# Side-chain chemistry at the interface of a minibinder with a DUF1036 protein

A helix that lies across a β-sheet must fit the exposed hydrophobic side chains while accommodating the polar groups around them. The target, a DUF1036 domain-containing protein from Pseudomonadota, posed this problem with strands rich in aromatic residues, bordered by largely polar loops.

Target sequence: MRRFLILLATLSIVYAPNAAQAWFKFRNKTSATVWVSFLWYSPGCSDGGDWTKKGWWKLEPGQIKTVFGGDLQSVNTYYYYYAESSDGTKWSGPFNICVPPSAYEWCINTCCSPTCRTVGFREKYIGSYNNYTVNLVK

Starting minibinder, 84 residues: QKETKRKLRKAQRKSRKLLKKVMYWLAKKKKAKAEKAAGGGKETEEKLEKAGEKLKVLKKQANLAEFEIYNLKRQLAKEQAQQQ

Backbone model:
């Protein structure tokens, strides 16, 4: 009986999709280069806050990038971002957050003097979606 | 400086109250999800819907309170630096 149990195909059970690897993406639908900073809830962040901010994802025209992986619903249902383009366009909102000029991944309370600047982050509510893409348009 | 410290303490108290409410409704939602898995009916689904709507509002209010605290701390630090 050569192994009717080969049908244990437990590999398919092991790899059965749960809800989801979820991710947050940005797509640059402009003709200019865009830089994005992203802010997400991360309780107990090591340098003093419950949020992590990270940037800068550089997106050439038409490019799409994943800025956050994991289950969006398990972290928070509100996410925040700021973006600016080489032609001066900004995607901003009222949530003023300190950011550096170079690549970073910091807890929210970290700021650098004097080279950091304050920019306004924009809120995005993702509802019940496990995958979300923000299309950056002018 | 004194006014900024007062506002900061007030915002911190608000945030703690909001987080307690979030934790309460998270627990209610978790309990209702377990009831649904055990064969709950219409009343269980109504509990889930109510908890979801409460959490949507409370999570936003809690996030806003935390951003207010963040900005007040930065304002206080700026004020203290100007006094030195």
């Amino acid at each position: 009986m050569r192994r009717f149990l080969i049908l244990l195909a437990t590999l398919s059970i092991v790899y059965a999709p749960n809800a989801a690897q979820a991710w947050f993406k940005f797509r640059n639908k402009t003709s200019a280069t865009v830089w994005v900073s992203f802010l997400w809830y991360s309780p107990g962040c090591s340098d003093g806050g419950d949020w992590t901010k990270k940037g800068w994802w550089k997106l050439e025209p038409g490019q799409i990038k994943t800025v956050f992986g994991g289950d969006l619903q398990s972290v928070n249902t509100y996410y925040y971002y700021y973006a600016e383009s080489s032609d001066g366009t900004k995607w901003s909102g009222p949530f003023n957050i300190c950011v550096p000029p170079s690549a970073y991944e910091w807890c929210i309370n970290t700021c650098c003097s004097p080279t950091c600047r304050t920019v306004g982050f924009r809120e995005k509510y993702i509802g019940s979606y496990n995958n979300y893409t923000v299309n950056l348009v002018k | 400086q004194k006014e900024t410290k007062r506002k900061l303490r007030k915002a911190q108290r608000k945030s703690r109250k909001l987080l307690k409410k979030v934790m309460y409704w998270l627990a209610k939602k978790k309990k209702a999800k377990a009831e649904k898995a055990a064969g709950g009916g219409k009343e269980t689904e109504e509990k889930l819907e109510k908890a979801g709507e409460k959490l949507k509002v409370l999570k936003k209010q809690a996030n806003l309170a935390e951003f207010e605290i963040y900005n007040l701390k930065r304002q206080l630090a700026k004020e203290q630096a100007q006094q030195q």

All structures and outcomes described here were computed predictions, and none was tested experimentally.

The starting binder engaged the site through its second helix. Binder Lys56 and Lys60 lay by target Tyr78, binder Asn63 and Glu66 by target Trp51, and binder Leu64 and Phe67 on target Phe95. Farther along, binder Tyr70 and Arg74 formed hydrogen bonds with the target. Each mutant was made from, and compared with, the best design at that point, termed the parent. All mutations were in the binder.

## 1. p.Lys60Tyr/p.Arg74Tyr

Placed in the parent, p.Lys60Tyr/p.Arg74Tyr shifted predicted binding unfavorably. Binder Lys60 had rested against target Tyr78 and formed a salt bridge with target Glu123, while binder Arg74 had hydrogen-bonded to target Thr118. A neutral tyrosine could not preserve the salt bridge, which may have contributed, but the mutant could not be placed reliably on the target. The parent was retained.

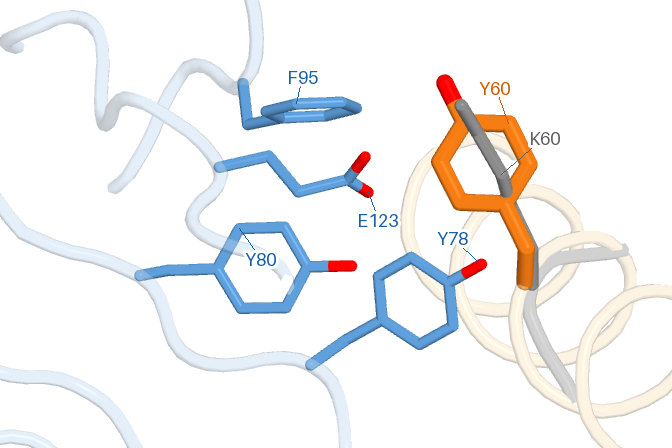
The p.Lys60Tyr mutation superimposed on the parent's pose, with the old side chain in gray, the new one in orange, and target Tyr78, Tyr80, Phe95 and Glu123 in blue. These views use one predicted model apiece and draw its polar contacts as dashes; some don't hold up in repeat predictions, and the text doesn't count them.

## 2. p.Leu64Val/p.Phe67Met

Next to the parent, the p.Leu64Val/p.Phe67Met mutant was predicted to bind worse. Binder Leu64 had touched target Phe95, and binder Phe67 had nestled among target Leu39, Trp51, Tyr80, Phe95 and Ile108. The new contacts were uncertain, but a shorter valine and a flexible methionine plausibly covered this hydrophobic patch less well. Neither was kept.

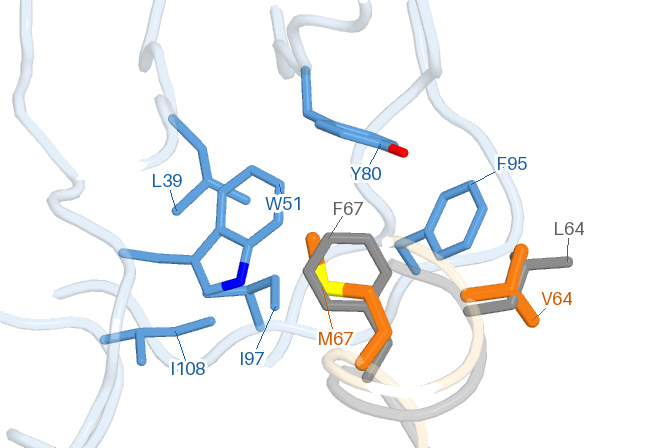
The p.Leu64Val/p.Phe67Met mutations with target Leu39, Trp51, Tyr80, Phe95, Ile97 and Ile108.

## 3. p.Phe67Ile/p.Arg74Met

The computed affinity of the p.Phe67Ile/p.Arg74Met mutant decreased sharply, and the parent stood. No dependable binding geometry emerged. Isoleucine lacked the flat ring that binder Phe67 had presented to the target's aromatic residues, and methionine could not donate a hydrogen bond to target Thr118. Either loss could have contributed.

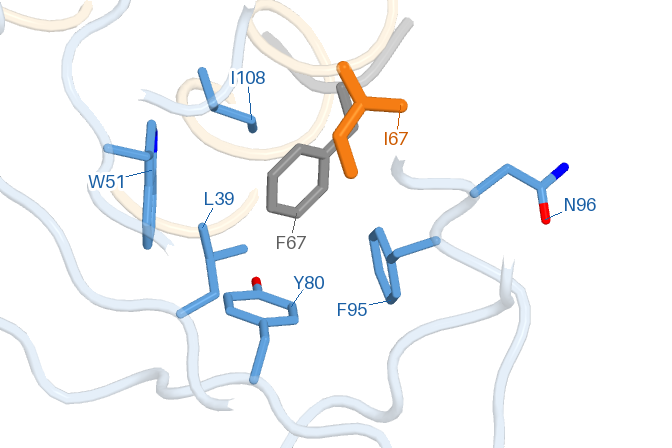
The p.Phe67Ile mutation among target Leu39, Trp51, Tyr80, Phe95, Asn96 and Ile108.

## 4. p.Lys56Tyr/p.Asn71Gln

The p.Lys56Tyr/p.Asn71Gln mutant was dropped, with far weaker predicted binding. Binder Lys56 had made a backbone hydrogen bond to target Tyr78 and leaned on target Tyr125, whereas binder Asn71 had only grazed target Asn96. A bulky ring at the more engaged position was one possible cause, although the mutant's placement was too uncertain to show this.

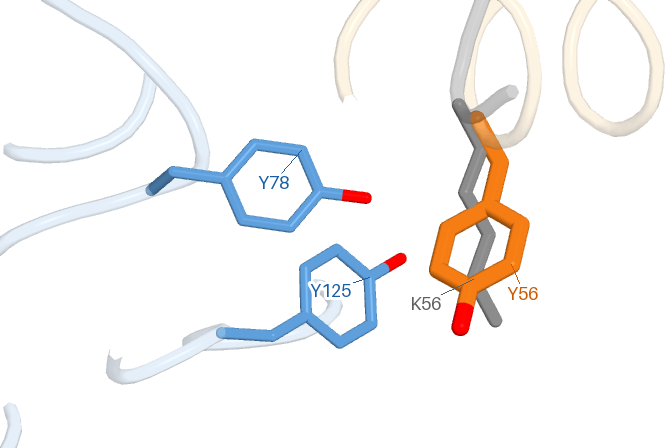
The p.Lys56Tyr mutation beside target Tyr78 and Tyr125.

## 5. p.Lys56Arg/p.Arg74Glu

If tested, p.Lys56Arg/p.Arg74Glu would be expected to fall behind the parent, and it was set aside. Arginine preserved the long, cationic character of binder Lys56, which had lain against target Tyr125. Glutamate reversed the charge at binder position 74 and removed a hydrogen-bond donor near target Thr118. That was the more drastic chemical change, but no trustworthy complex was available to explain the decline.

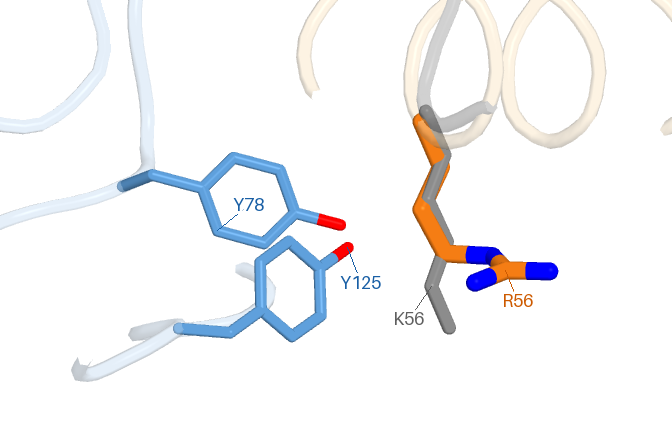
The p.Lys56Arg mutation with target Tyr78 and Tyr125.

## 6. p.Lys60Leu/p.Phe67Val

With p.Lys60Leu/p.Phe67Val applied, modelled binding was greatly reduced. Leucine removed the charge that had paired with target Glu123, and valine offered much less surface than phenylalanine to the patch around target Trp51 and Phe95. The mutant's orientation was unresolved, so the cost of either change could only be inferred. The parent remained in place.

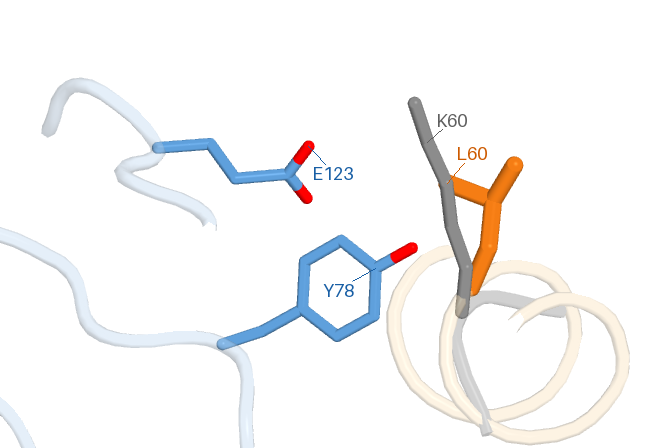
The p.Lys60Leu mutation overlaid on the parent's pose, near target Tyr78 and Glu123.

## 7. p.Lys60Ile/p.Arg74Met

Introducing p.Lys60Ile/p.Arg74Met into the parent caused a large unfavorable shift in predicted binding. Nonpolar side chains replaced the partners of target Glu123 and Thr118, and no well-defined complex resulted. Because binder Phe67 was unchanged, the result suggested that the central ring could not secure the interface by itself. Both mutations were discarded.

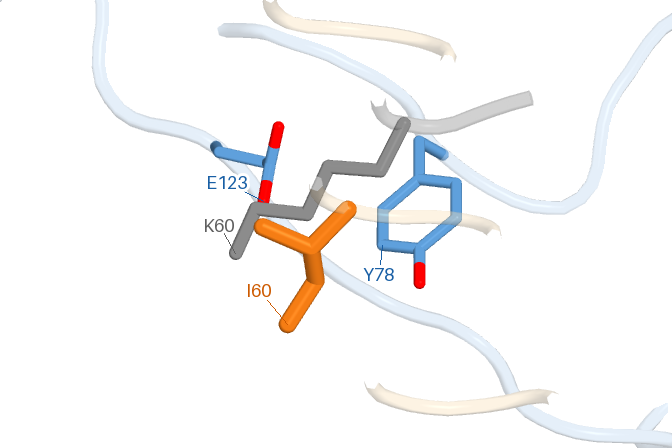
The p.Lys60Ile mutation next to target Tyr78 and Glu123.

## 8. p.Phe67Ile/p.Arg74Asn

Compared with the parent, the p.Phe67Ile/p.Arg74Asn mutant was predicted to bind far worse and was not kept. Its contacts could not be assigned. Asparagine was polar but perhaps too short to reach target Thr118. Isoleucine at binder position 67 had now fared poorly alongside different substitutions at position 74, which was consistent with a need for the ring without isolating it.

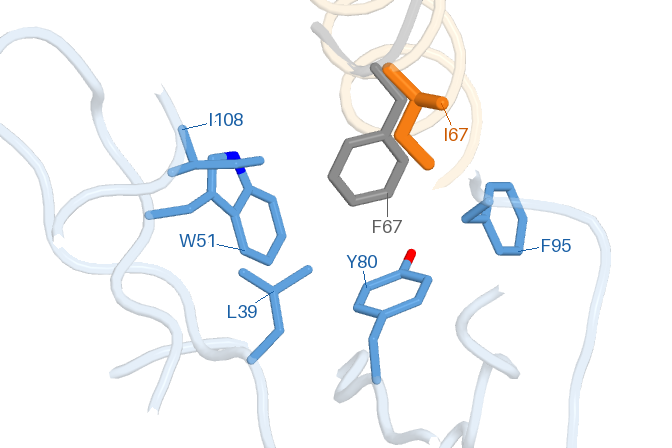
The p.Phe67Ile mutation laid onto the parent's pose, with target Leu39, Trp51, Tyr80, Phe95 and Ile108.

## 9. p.Lys60Tyr/p.Phe67Val

The predicted affinity of the p.Lys60Tyr/p.Phe67Val mutant fell steeply, leaving the parent unchanged. The binder gave up both its charge opposite target Glu123 and its ring in the hydrophobic patch, and its position became uncertain. An aromatic residue added elsewhere on the helix apparently did not compensate. The low helix propensity of β-branched valine may also have mattered.

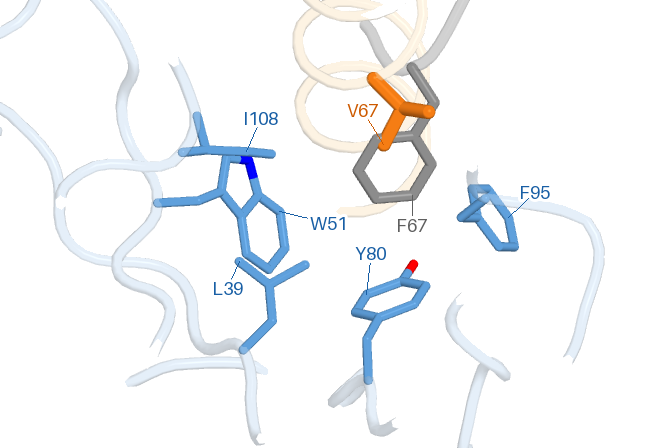
The p.Phe67Val mutation amid target Leu39, Trp51, Tyr80, Phe95 and Ile108.

## 10. p.Leu64Phe/p.Tyr70Phe

The p.Leu64Phe/p.Tyr70Phe mutant was rejected, its computed binding being much weaker. Binder Tyr70 had lain against target Ile97 and Ile108 and hydrogen-bonded to the backbone of target Cys98. Phenylalanine kept the ring but lacked the hydroxyl, while the larger residue at binder position 64 might have crowded target Phe95. Neither explanation could be checked, as the mutant had no reliable bound arrangement.

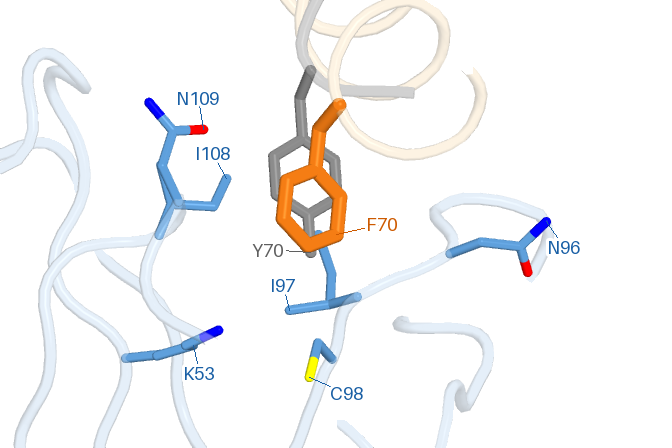
The p.Tyr70Phe mutation with target Lys53, Asn96, Ile97, Cys98, Ile108 and Asn109.

## 11. p.Lys60Val/p.Arg74Leu

In a binding test, p.Lys60Val/p.Arg74Leu would be expected to trail the parent by a wide margin. Neither aliphatic residue could reproduce the polar contacts with target Glu123 and Thr118, and the complex was poorly determined. As in mutant 7, added hydrophobicity seemed a poor exchange for those interactions. The starting design remained the parent.

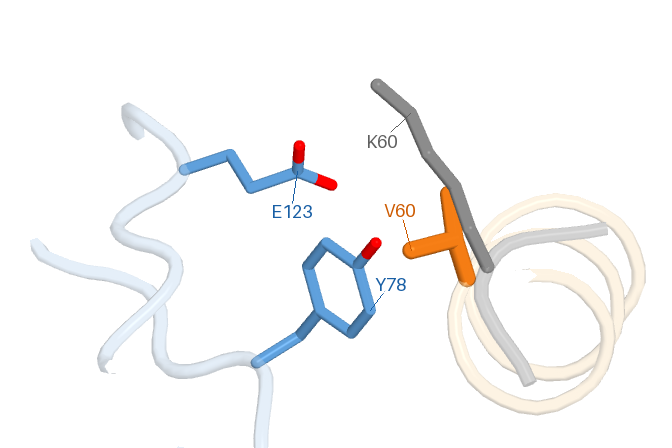
The p.Lys60Val mutation superimposed on the parent's pose, beside target Tyr78 and Glu123.

## 12. p.Arg74Gln/p.Ala77Lys

With p.Arg74Gln/p.Ala77Lys applied, predicted binding was enhanced. Binder Gln74 hydrogen-bonded to the backbone of target Asn109, replacing the arginine's bond to target Thr118. Binder Lys77 also bonded to the Asn109 backbone, whereas alanine had made no lasting contact, and binder Tyr70 gained packing against the same residue.

Flexible hydrogen-bond donors about a helical turn apart appeared to suit the exposed backbone of this loop, although their separate contributions were unknown. The mutant became the parent.

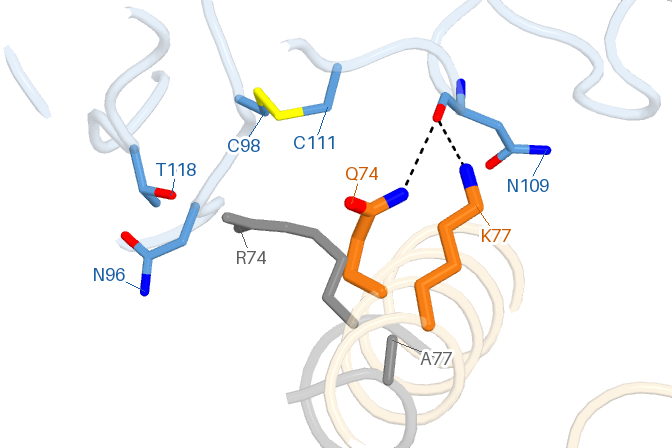
The p.Arg74Gln/p.Ala77Lys mutations with target Asn96, Cys98, Asn109, Cys111 and Thr118.

## 13. p.Lys60Asp/p.Tyr70Ile

Placed in the new parent, p.Lys60Asp/p.Tyr70Ile shifted modelled binding very unfavorably and was abandoned. In the parent's geometry, aspartate would have set a negative charge near target Glu123. Isoleucine lacked both the ring that had covered target Ile97, Ile108 and Asn109 and a hydroxyl for the backbone of target Cys98. These remained inferences, since the mutant could not be positioned with confidence.

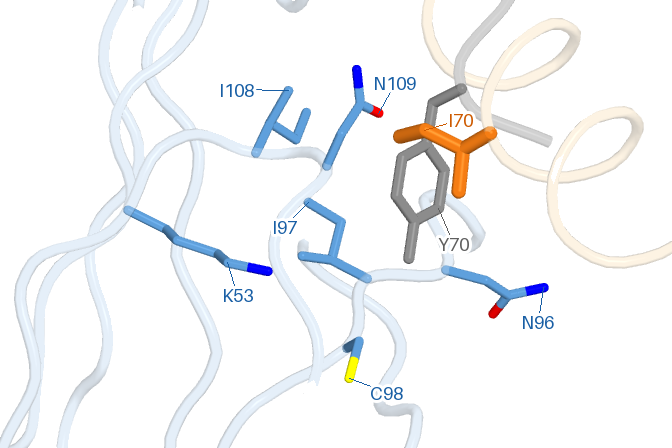
The p.Tyr70Ile mutation near target Lys53, Asn96, Ile97, Cys98, Ile108 and Asn109.

## 14. p.Val22Ile/p.Lys60Arg

Relative to the parent, the p.Val22Ile/p.Lys60Arg mutant was predicted to bind far worse. Binder Val22, in the first helix, had made no persistent target contact, and arginine retained the charge needed to pair with target Glu123. The parent's contacts did not explain the result, and the mutant's were indeterminate. The pair was not carried forward.

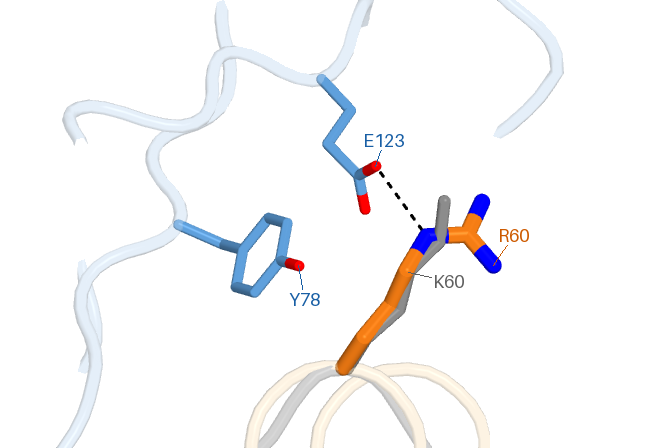
The p.Lys60Arg mutation alongside target Tyr78 and Glu123.

## 15. p.Lys56Arg/p.Leu64Arg

The computed affinity of the p.Lys56Arg/p.Leu64Arg mutant was roughly maintained. Binder Arg56 kept the backbone hydrogen bond to target Tyr78 and the packing against target Tyr125. Binder Arg64 still touched target Phe95 and added a salt bridge to target Glu123, but binder Lys77 lost its bond to the backbone of target Asn109. Gain and loss may have offset each other, and the parent was retained.

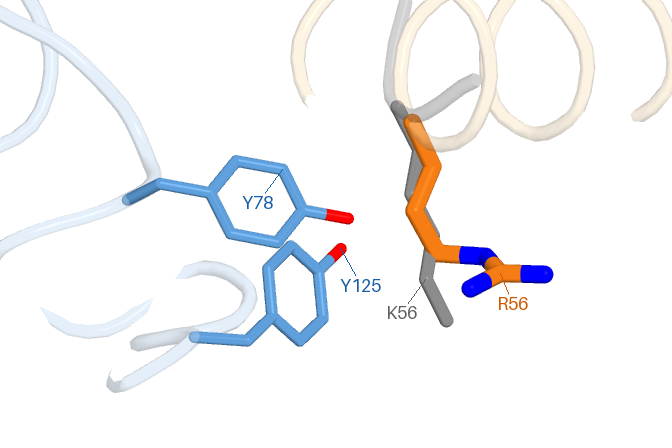
The p.Lys56Arg mutation next to target Tyr78 and Tyr125.

## 16. p.Asn63Leu/p.Glu66Tyr

The p.Asn63Leu/p.Glu66Tyr mutant was discarded, with much poorer predicted binding. In the parent, binder Asn63 rested on target Trp51 and hydrogen-bonded to target Asn76 and Tyr80, a polar role that a leucine side chain could not fill. Tyrosine removed the negative charge of binder Glu66 near target Asp50, but any relief from repulsion was apparently outweighed. The new contacts could not be established.

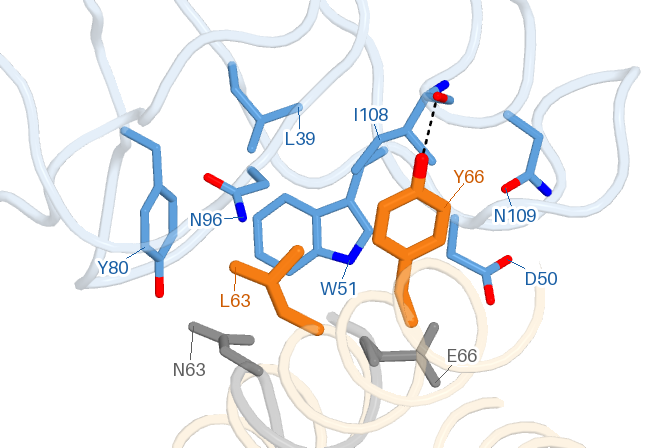
The p.Asn63Leu/p.Glu66Tyr mutations with target residues including Leu39, Asp50, Trp51 and Tyr80.

## 17. p.Asn63Tyr/p.Lys77His

If assayed, p.Asn63Tyr/p.Lys77His would be expected to finish far behind the parent. Tyrosine may have been too large for the space that binder Asn63 occupied among target Trp51, Asn76 and Tyr80, and histidine too short to reach the backbone of target Asn109. No convincing complex was obtained to distinguish these possibilities, and neither mutation was kept.

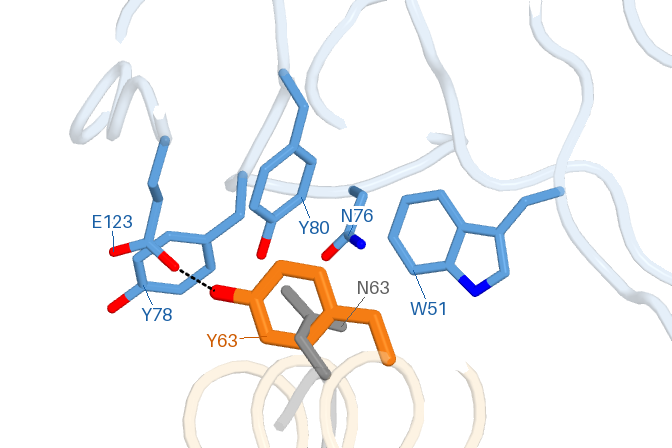
The p.Asn63Tyr mutation among target Trp51, Asn76, Tyr78, Tyr80 and Glu123.

## 18. p.Lys59Glu/p.Lys60Arg

With p.Lys59Glu/p.Lys60Arg applied, predicted binding was greatly enhanced. Binder Lys59 had simply leaned on target Tyr78. Glutamate kept that contact, packed against target Asn76, and hydrogen-bonded to both the backbone and the side chain of target Thr77. Binder Arg60 preserved the packing with target Tyr78 and Glu123 and the salt bridge to the latter, while binder Leu26 in the first helix came against target Val75.

A carboxylate can accept hydrogen bonds where lysine cannot, which probably suited this loop. Since p.Lys60Arg had also appeared in the unfavorable mutant 14, its presence did not ensure a gain, but neither mutation was examined alone. Both passed into the new parent.

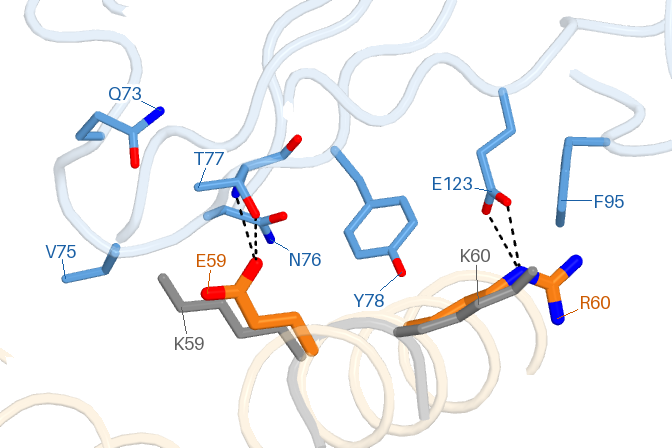
The p.Lys59Glu/p.Lys60Arg mutations with target residues including Val75, Asn76, Thr77, Tyr78 and Glu123.

## 19. p.Tyr70Trp/p.Lys77Gln

Introduced into the parent, p.Tyr70Trp/p.Lys77Gln produced a strongly unfavorable shift in computed binding. Binder Trp70 still touched target Asn109 but lay against target Gly48 and Gly49, giving up target Ile97, Ile108 and the bond to the Cys98 backbone. Binder Gln77 made no stable contact, and binder Gln74 lost its bond to target Asn109. The larger ring and shorter donor together seemed to loosen this end of the helix, despite a hydrogen bond gained between binder Glu66 and target Trp51. The parent was kept.

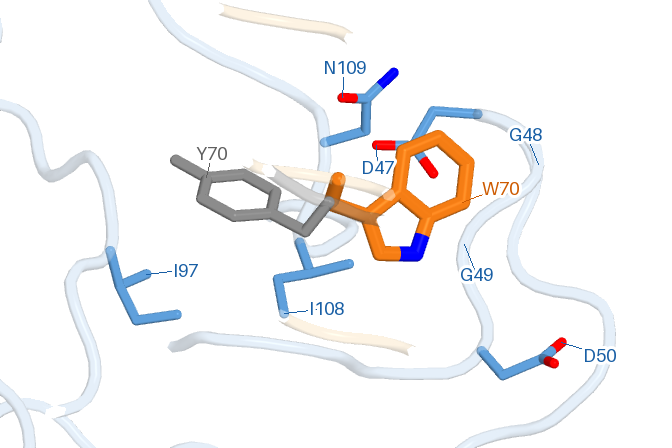
The p.Tyr70Trp mutation with target residues including Gly48, Gly49, Ile97, Ile108 and Asn109.

## Final design and preferences of the site

Mutant 18 was the best design overall. It carried p.Lys59Glu/p.Lys60Arg/p.Arg74Gln/p.Ala77Lys, had a confidently modelled interface, and was predicted to bind far better than the starting design.

Final sequence: QKETKRKLRKAQRKSRKLLKKVMYWLAKKKKAKAEKAAGGGKETEEKLEKAGEKLKVLERQANLAEFEIYNLKQQLKKEQAQQQ

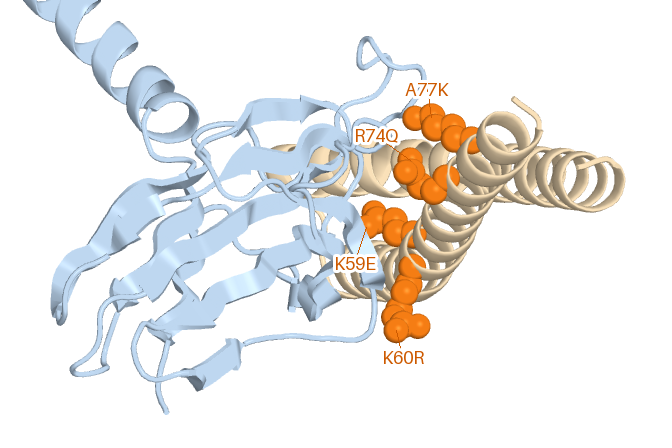
The whole final complex, with the target in pale blue, the binder in pale orange, and side chains that differ from the start as orange spheres.

At the center of the interface, the predictions favored phenylalanine at binder position 67 for the patch around target Trp51 and Phe95, and tyrosine at position 70 to combine packing with a bond to the backbone of target Cys98. A small polar residue, asparagine, suited binder position 63. Binder positions 56 and 64 packed against target aromatic rings as lysine and leucine, and tolerated a joint change to arginine.

The predicted gains came with new hydrogen bonds to the flanking loops. At one end, the favored pair was binder Glu59, an acceptor for target Thr77, and binder Arg60, a cation for target Glu123. Binder Leu26 and Lys29 also met target Val75 and Gln73, respectively. At the other end, binder Gln74 and Lys77 supplied donors to the backbone of target Asn109.

The predictions disfavored mutants with a nonaromatic residue at binder position 67, a neutral or acidic residue at 60, leucine or tyrosine at 63, or any of the replacements tried for Tyr70, as well as those with a hydrophobic residue at 74 or with histidine or glutamine in place of Lys77. Because every mutant combined mutations, these positional preferences were inferred. Overall, they favored preserving the aromatic center and the salt bridge while matching donors and acceptors to the loops on either side.